# Nanobody variants against a DUF2188 domain-containing protein

The nanobody covered a surface of strands and loops on a DUF2188 domain-containing protein from Enterobacterales. There, tryptophans and aliphatic side chains lay among charged and polar residues, beside the target's C-terminal tail.

Target sequence: MFNENFLPPDPDNPGWVIAWGVVKSEKWDLAGVYGNQEDANAKAEEMGDDYQVHFGSHKLGTKDFIWND

Starting nanobody: QVQLQESGGGLVQAGESLRLSCAASGGTSSLKTMGWFRQAPGKEREFVASIFKKDGSTYAMDFVKGRFTISRDNSKNTLYLQMNSLKPEDTAVYYCAAARRGALTKSADPFNYWGQGTQVTVSS

Backbone model:
């Protein structure tokens, strides 16, 4: 379960929160969501080279994440 | 503006195959994720499969895994859904969808562009 409940709401997507997500697109995995880039970067280093950090939006209660880049 | 047009639907018998196509036009360079949704009568639209444009990685729901394959022809801006071993429960309108963002989600919310749908009917 992600620590997601204090993240700021996404005004464009009700039920989603703005976050830095640690994402592995190859196997569709979201390893964590964070309120700042530094924490996401630390998680990505722990998870390995297959994970990337993206700024985006996360749907509460799911492993869903969307990003711009 | 991006436009999506599905084709390839029809009536088939259980166990047969169909290949759906989705032609994309109009500013398609902005798209990062493409996918297929379906809607059976009286049910909510549900996610079937998606593909990332950048690296070609795919995801499909367990209820179709091993039977349906999503793919994309970058040179023609065309998305495909190969549907094998069809079952009556696969009967639905199939929608092509596209998003301007990377989208690790089964939700329709981030998909900006939708086709009109193509009917697939599987008789027993």
């Amino acid at each position: 379960m992600f620590n997601e409940n204090f993240l700021p709401p996404d005004p464009d997507n009700p039920g989603w929160v703005i976050a830095w997500g640690v994402v592995k697109s190859e196997k569709w995995d979201l390893a964590g969501v964070y309120g700042n880039q530094e924490d996401a970067n630390a998680k990505a280093e722990e998870m390995g080279d297959d994970y990337q950090v993206h700024f985006g939006s996360h749907k509460l209660g799911t492993k869903d994440f969307i990003w711009n880049d | 503006q991006v436009q999506l047009q599905e084709s390839g639907g029809g009536l088939v018998q259980a166990g047969e195959s169909l290949r759906l196509s989705c032609a994309a036009s109009g500013g398609t360079s902005s798209l990062k994720t493409m996918g297929w949704f379906r809607q059976a009568p009286g049910k909510e639209r549900e996610f079937v499969a998606s593909i990332f444009k950048k690296d070609g990685s795919t995801y499909a729901m367990d209820f179709v895994k091993g039977r349906f394959t999503i793919s994309r022809d970058n040179s023609k801006n065309t998305l495909y859904l190969q549907m094998n071993s069809l079952k009556p429960e696969d009967t639905a309108v199939y929608y092509c969808a596209a998003a301007r963002r990377g989208a690790l989600t089964k939700s329709a919310d981030p998909f900006n562009y939708w086709g009109q749908g193509t009917q697939v009917t599987v008789s027993s």

Residues are numbered sequentially along each chain, not by an antibody scheme. All structures and outcomes came from comparing computed models, and none was measured. Each variant was made from the best design so far, the incumbent, and judged against it.

1. F to E at position 52, in CDR2, left predicted binding about unchanged. The phenylalanine had rested against target S25, W28 and W67. The glutamate variant could not be placed reliably, so its contacts offered no explanation, and the result was weak evidence that the ring was dispensable. The starting design remained the incumbent.

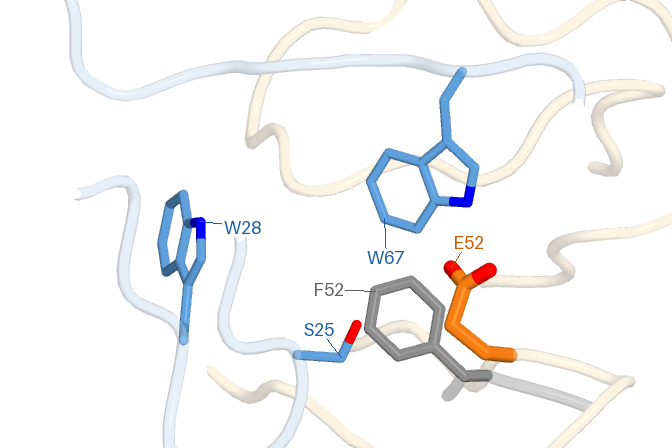
F to E at position 52, with the old side chain in gray, the new one in orange and target S25, W28 and W67 in blue. Each close-up shows one of several predicted models, with close polar atoms joined by dashes; the text follows the consensus of the predictions, so the two can differ.

2. R to Y at position 101, in CDR3, made no appreciable difference to predicted binding and was not kept. Both side chains lay against target I66 and W67, but tyrosine packed against target N68 where arginine had hydrogen-bonded to it. Binder K32 gained a hydrogen bond to that asparagine while binder D109 lost one to target W16, so the changes may have offset each other.

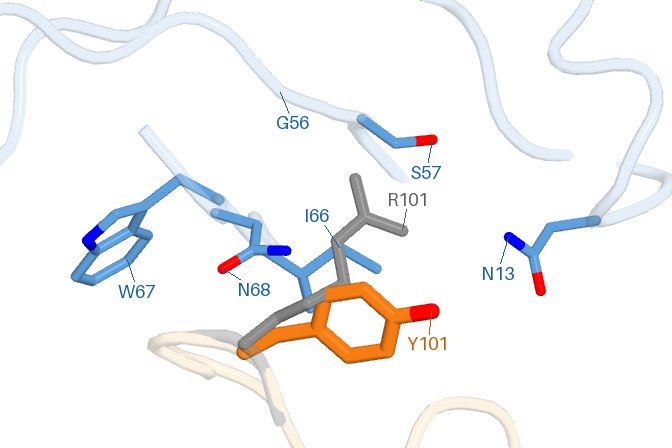
R to Y at position 101, near target I66, W67 and N68.

3. With L to M at position 104, in CDR3, predicted binding was greatly improved, and this variant became the incumbent. Methionine preserved leucine's packing against target W28, D29, L30 and W67, as well as the main-chain hydrogen bond with target F65. It also reached target V23, suggesting that a longer, unbranched side chain fitted further into this largely hydrophobic patch.

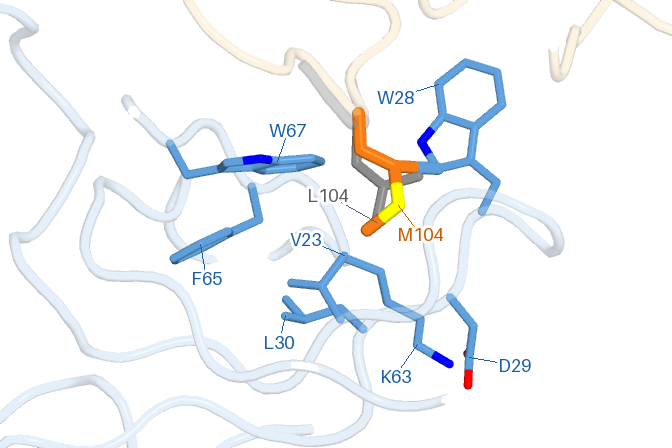
L to M at position 104, among target V23, W28, D29, L30, F65 and W67.

4. S to D at position 107, in CDR3, was computed to be favorable and was carried forward. Serine had only grazed target W16, K59 and D64, whereas aspartate formed a salt bridge with the lysine. That pairing apparently outweighed the loss of the hydrogen bond between binder D109 and target W16.

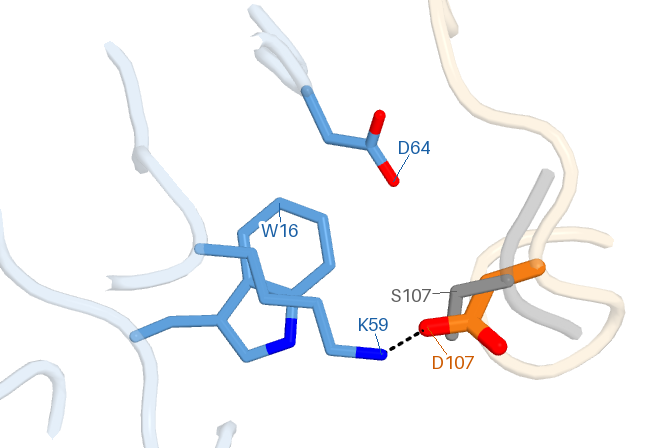
S to D at position 107, beside target W16, K59 and D64.

5. M to L at position 104, a return to the starting residue, sharply reduced predicted binding. Leucine held the backbone bond to target F65 but no longer packed against target V23, L30 or F65, and binder F52 lost contact with target W28. This supported the idea that methionine's reach mattered, and methionine stayed.

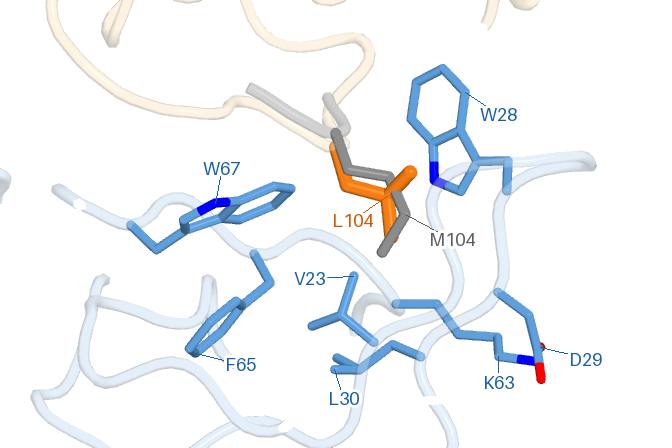
M to L at position 104, with target V23, W28, L30, F65 and W67.

6. D to H at position 107 was computed to be unfavorable, so aspartate was retained. The salt bridge to target K59 gave way to simple packing. Histidine is mostly uncharged at neutral pH, and its ring was probably a poorer partner for the lysine's ammonium group.

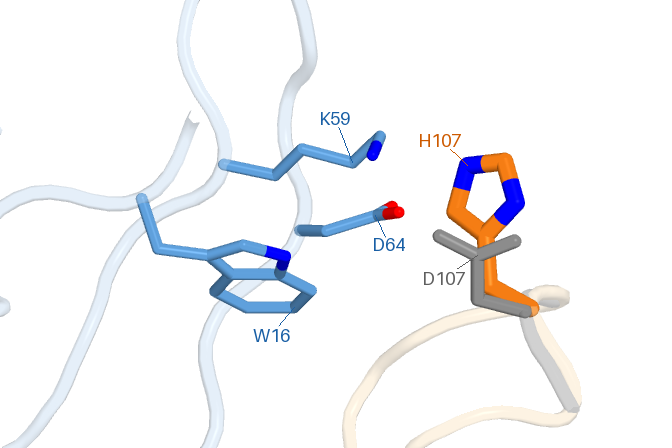
D to H at position 107, near target W16, K59 and D64.

7. For D to F at position 107, predicted binding was greatly reduced, and the incumbent stood. Phenylalanine lay against target K59 and D64 but could not replace the salt bridge. A nonpolar ring likely screened these charged groups from water while offering them no hydrogen bond in return.

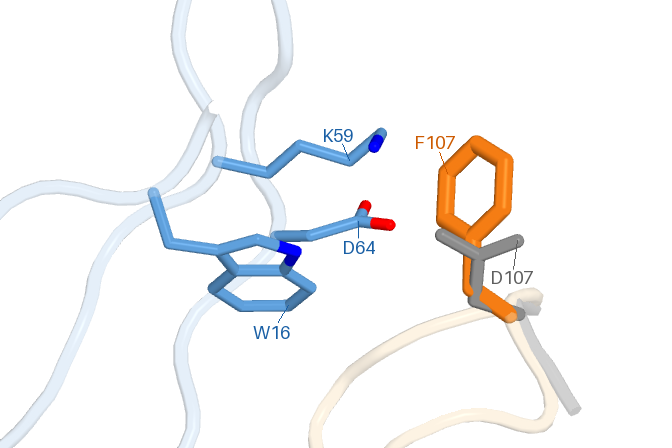
D to F at position 107, alongside target W16, K59 and D64.

8. Y to T at position 59, in CDR2, reduced predicted binding and was set aside. Threonine still touched target W28, as tyrosine had, but binder F52 lost its contact with that tryptophan, while binder S57 gained one with target S25. The small side chain probably covered the broad indole less well than an aromatic ring did.

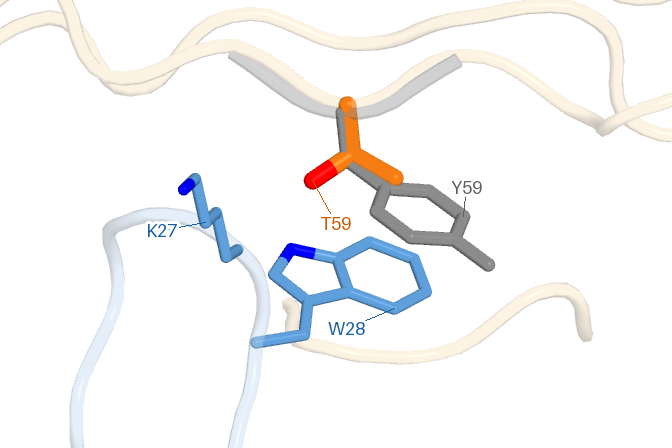
Y to T at position 59, next to target K27 and W28.

9. G to Y at position 102, in CDR3, improved predicted binding and gave a new incumbent. Glycine had offered only a main-chain hydrogen bond with target W67. Tyrosine kept it, packed along target W67, N68 and D69, and hydrogen-bonded to the last of these. Binder K32 gained a hydrogen bond to target N68, and binder K54 a salt bridge to target D69. Fuller coverage of the tail seemed to outweigh the packing lost between binder F52 and target W28, and between binder S57 and target E26.

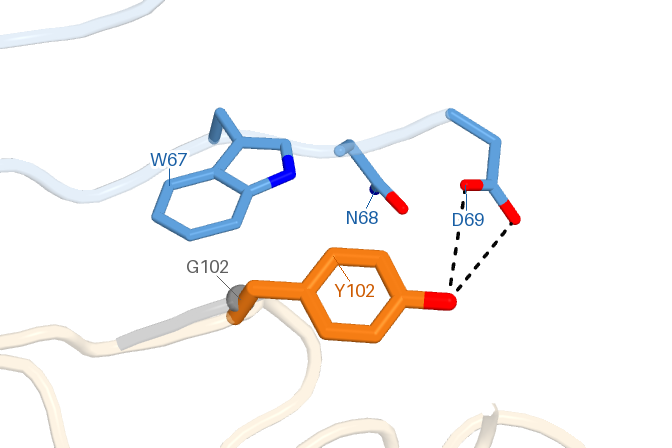
G to Y at position 102, with target W67, N68 and D69.

10. After T to S at position 58, in CDR2, predicted binding was essentially unchanged, and the incumbent kept its threonine. Neither residue made a consistent contact with the target. The salt bridge from binder K54 to target D69 disappeared, which suggested that it contributed little.

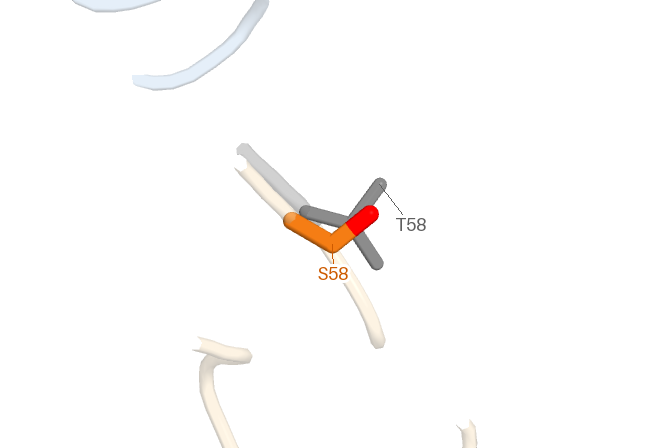
T to S at position 58, with no target residue near enough to be drawn.

11. Y to L at position 102 was computed to be roughly neutral, so tyrosine remained. Leucine preserved the backbone bond and packing with target W67 but gave up the contacts with target N68 and D69. Tyrosine's advantage over glycine may therefore have owed more to covering the tryptophan than to its extra hydrogen bond.

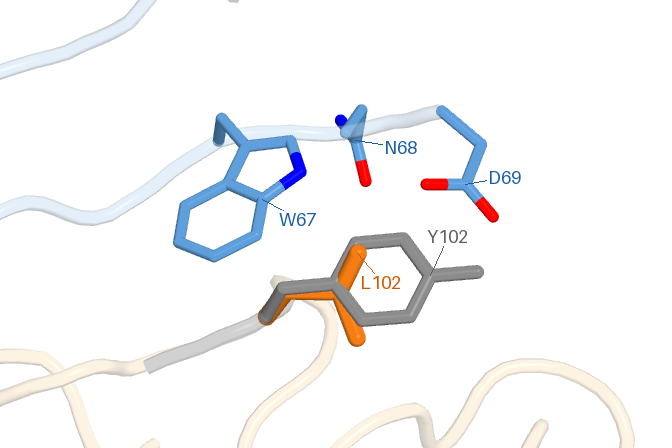
Y to L at position 102, beside target W67, N68 and D69.

12. D to Q at position 107 left predicted binding much the same and was not adopted. Glutamine replaced the salt bridge with a hydrogen bond and packing against target K59, and binder D109 regained its bond to target W16. A negative charge thus seemed unnecessary if the side chain could still bond to the lysine.

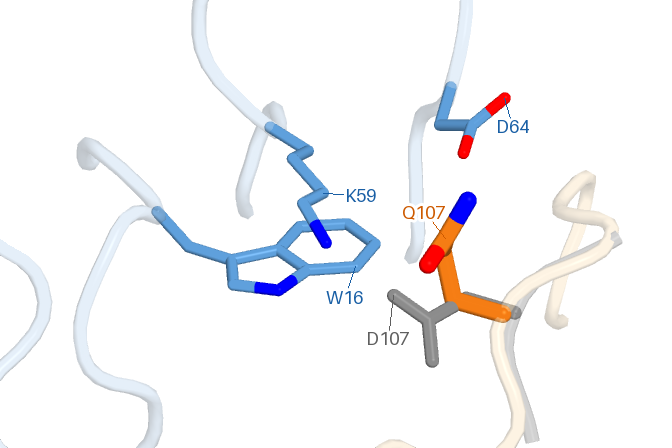
D to Q at position 107, with target W16, K59 and D64.

13. T to S at position 58, R to K at position 101 and A to V at position 103 (CDR3) together improved predicted binding, and all three entered the incumbent. Position 58, previously without a stable contact, now made backbone hydrogen bonds with target E26 and K27, and neighboring binder S57 packed against target S25 and E26. Lysine lay against target N68, whereas arginine had met target I66 and W67. Valine, like alanine, only brushed target W28, F65 and I66. On the other side of the balance, binder K54 lost its salt bridge, binder M104 lost packing with target L30 and F65, and binder D107 sat near the like charge of target D64. No single substitution could be credited, and serine alone had been neutral.

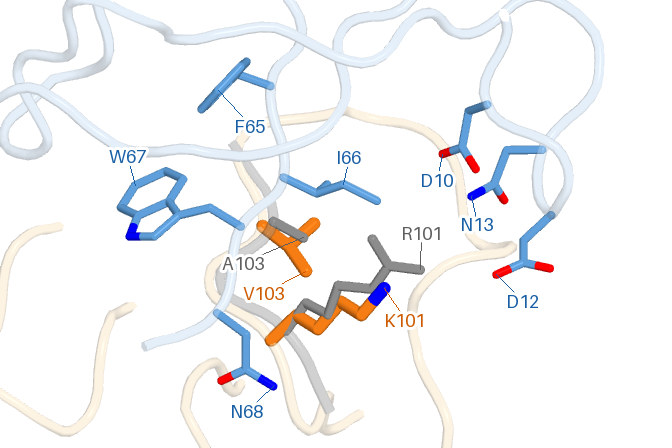
R to K at position 101 and A to V at position 103, near target F65, I66, W67 and N68.

14. Y to W at position 102 was computed to be unfavorable and was dropped. Tryptophan kept the contacts with target W67 and N68 but lost those with target D69. Leucine had lost these without penalty, so the indole's bulk was a likelier cause. It may have shifted CDR2, since binder S58 lost its bonds to target E26 and K27, and binder S57 its contact with target S25.

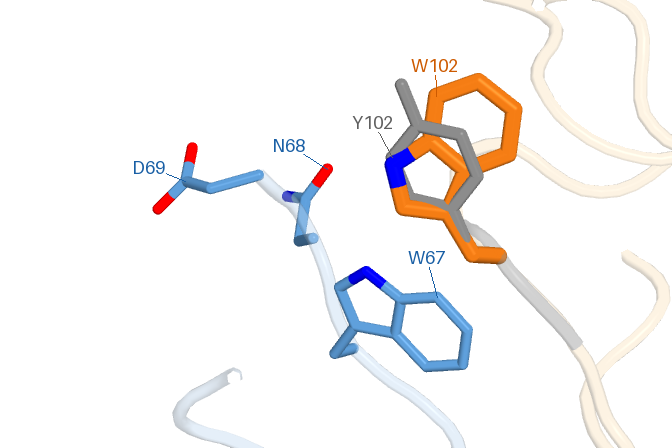
Y to W at position 102, alongside target W67, N68 and D69.

15. With G to R at position 56, in CDR2, predicted binding was about unchanged, and glycine stayed. Both residues made only marginal contact with target E26. Although arginine brought a complementary charge, no salt bridge formed in the model.

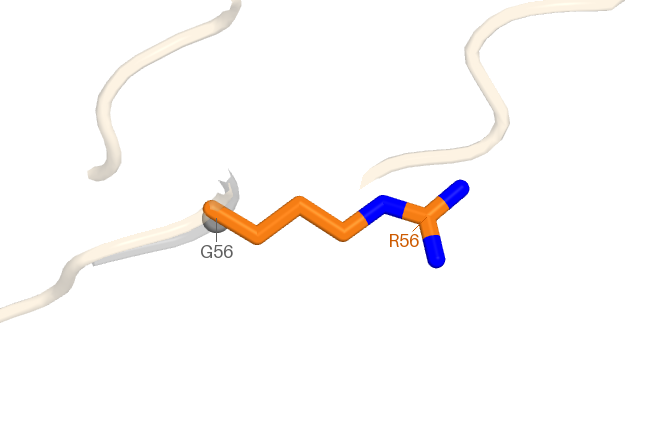
G to R at position 56, with no target residue close enough to show.

16. M to I at position 104 reduced predicted binding, leaving methionine in place. Isoleucine maintained the backbone bond and the contacts with target W28 and W67, and added packing against target F65. Like leucine, however, it missed target V23, again suggesting that a shorter, branched side chain fitted this patch less well.

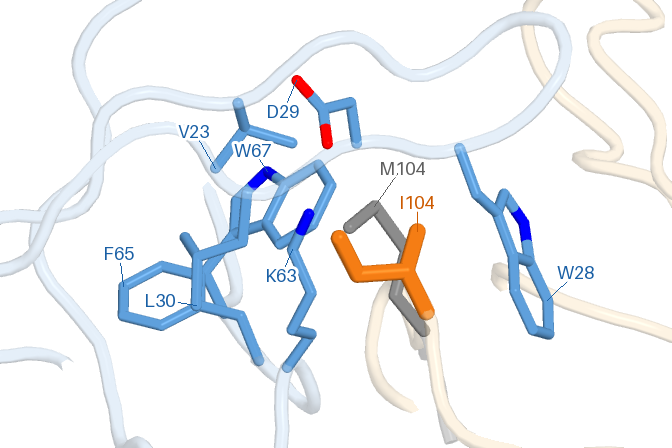
M to I at position 104, among target V23, W28, F65 and W67.

17. T to V at position 105, in CDR3, was computed to be about neutral and was not retained. Replacing the hydroxyl with a methyl removed the hydrogen bond to target D64 but preserved packing there. New contacts of the valine with target I66, and of binder K106 with target W28, may have compensated.

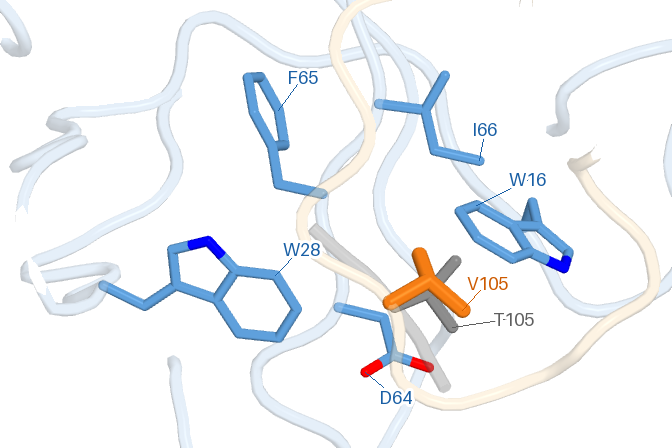
T to V at position 105, near target W28, D64 and I66.

The best design overall was variant 13, whose predicted binding was greatly improved over the start and whose interface was modelled with confidence. It differed from the starting nanobody in carrying S58, K101, Y102, V103, M104 and D107.

Final nanobody: QVQLQESGGGLVQAGESLRLSCAASGGTSSLKTMGWFRQAPGKEREFVASIFKKDGSSYAMDFVKGRFTISRDNSKNTLYLQMNSLKPEDTAVYYCAAARKYVMTKDADPFNYWGQGTQVTVSS

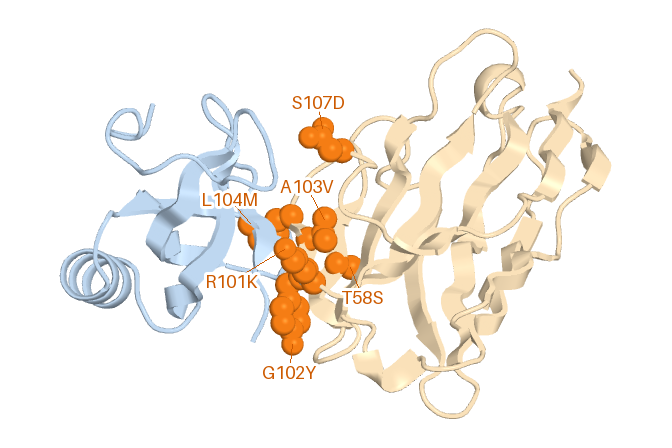
The final complex, with the target in pale blue, the binder in pale orange and the side chains that differ from the start as orange spheres.

Against this target, the predictions favored a CDR3 whose backbone paired with target W67 and F65 through binder positions 102 and 104. The strongest preference was for methionine at 104, long and flexible enough to reach target V23 while lying against W28 and W67. Position 102 was best served by tyrosine or leucine covering target W67, and position 107 by aspartate or glutamine bonding to target K59. In CDR2, the models preferred tyrosine to threonine at 59, against target W28, and the best design added backbone bonds from position 58 to target E26 and K27. Binder positions 56, 101 and 105 tolerated the replacements tried.

The predictions disfavored branched side chains at binder position 104, rings at 107, glycine or tryptophan at 102, and loss of the aromatic ring at 59.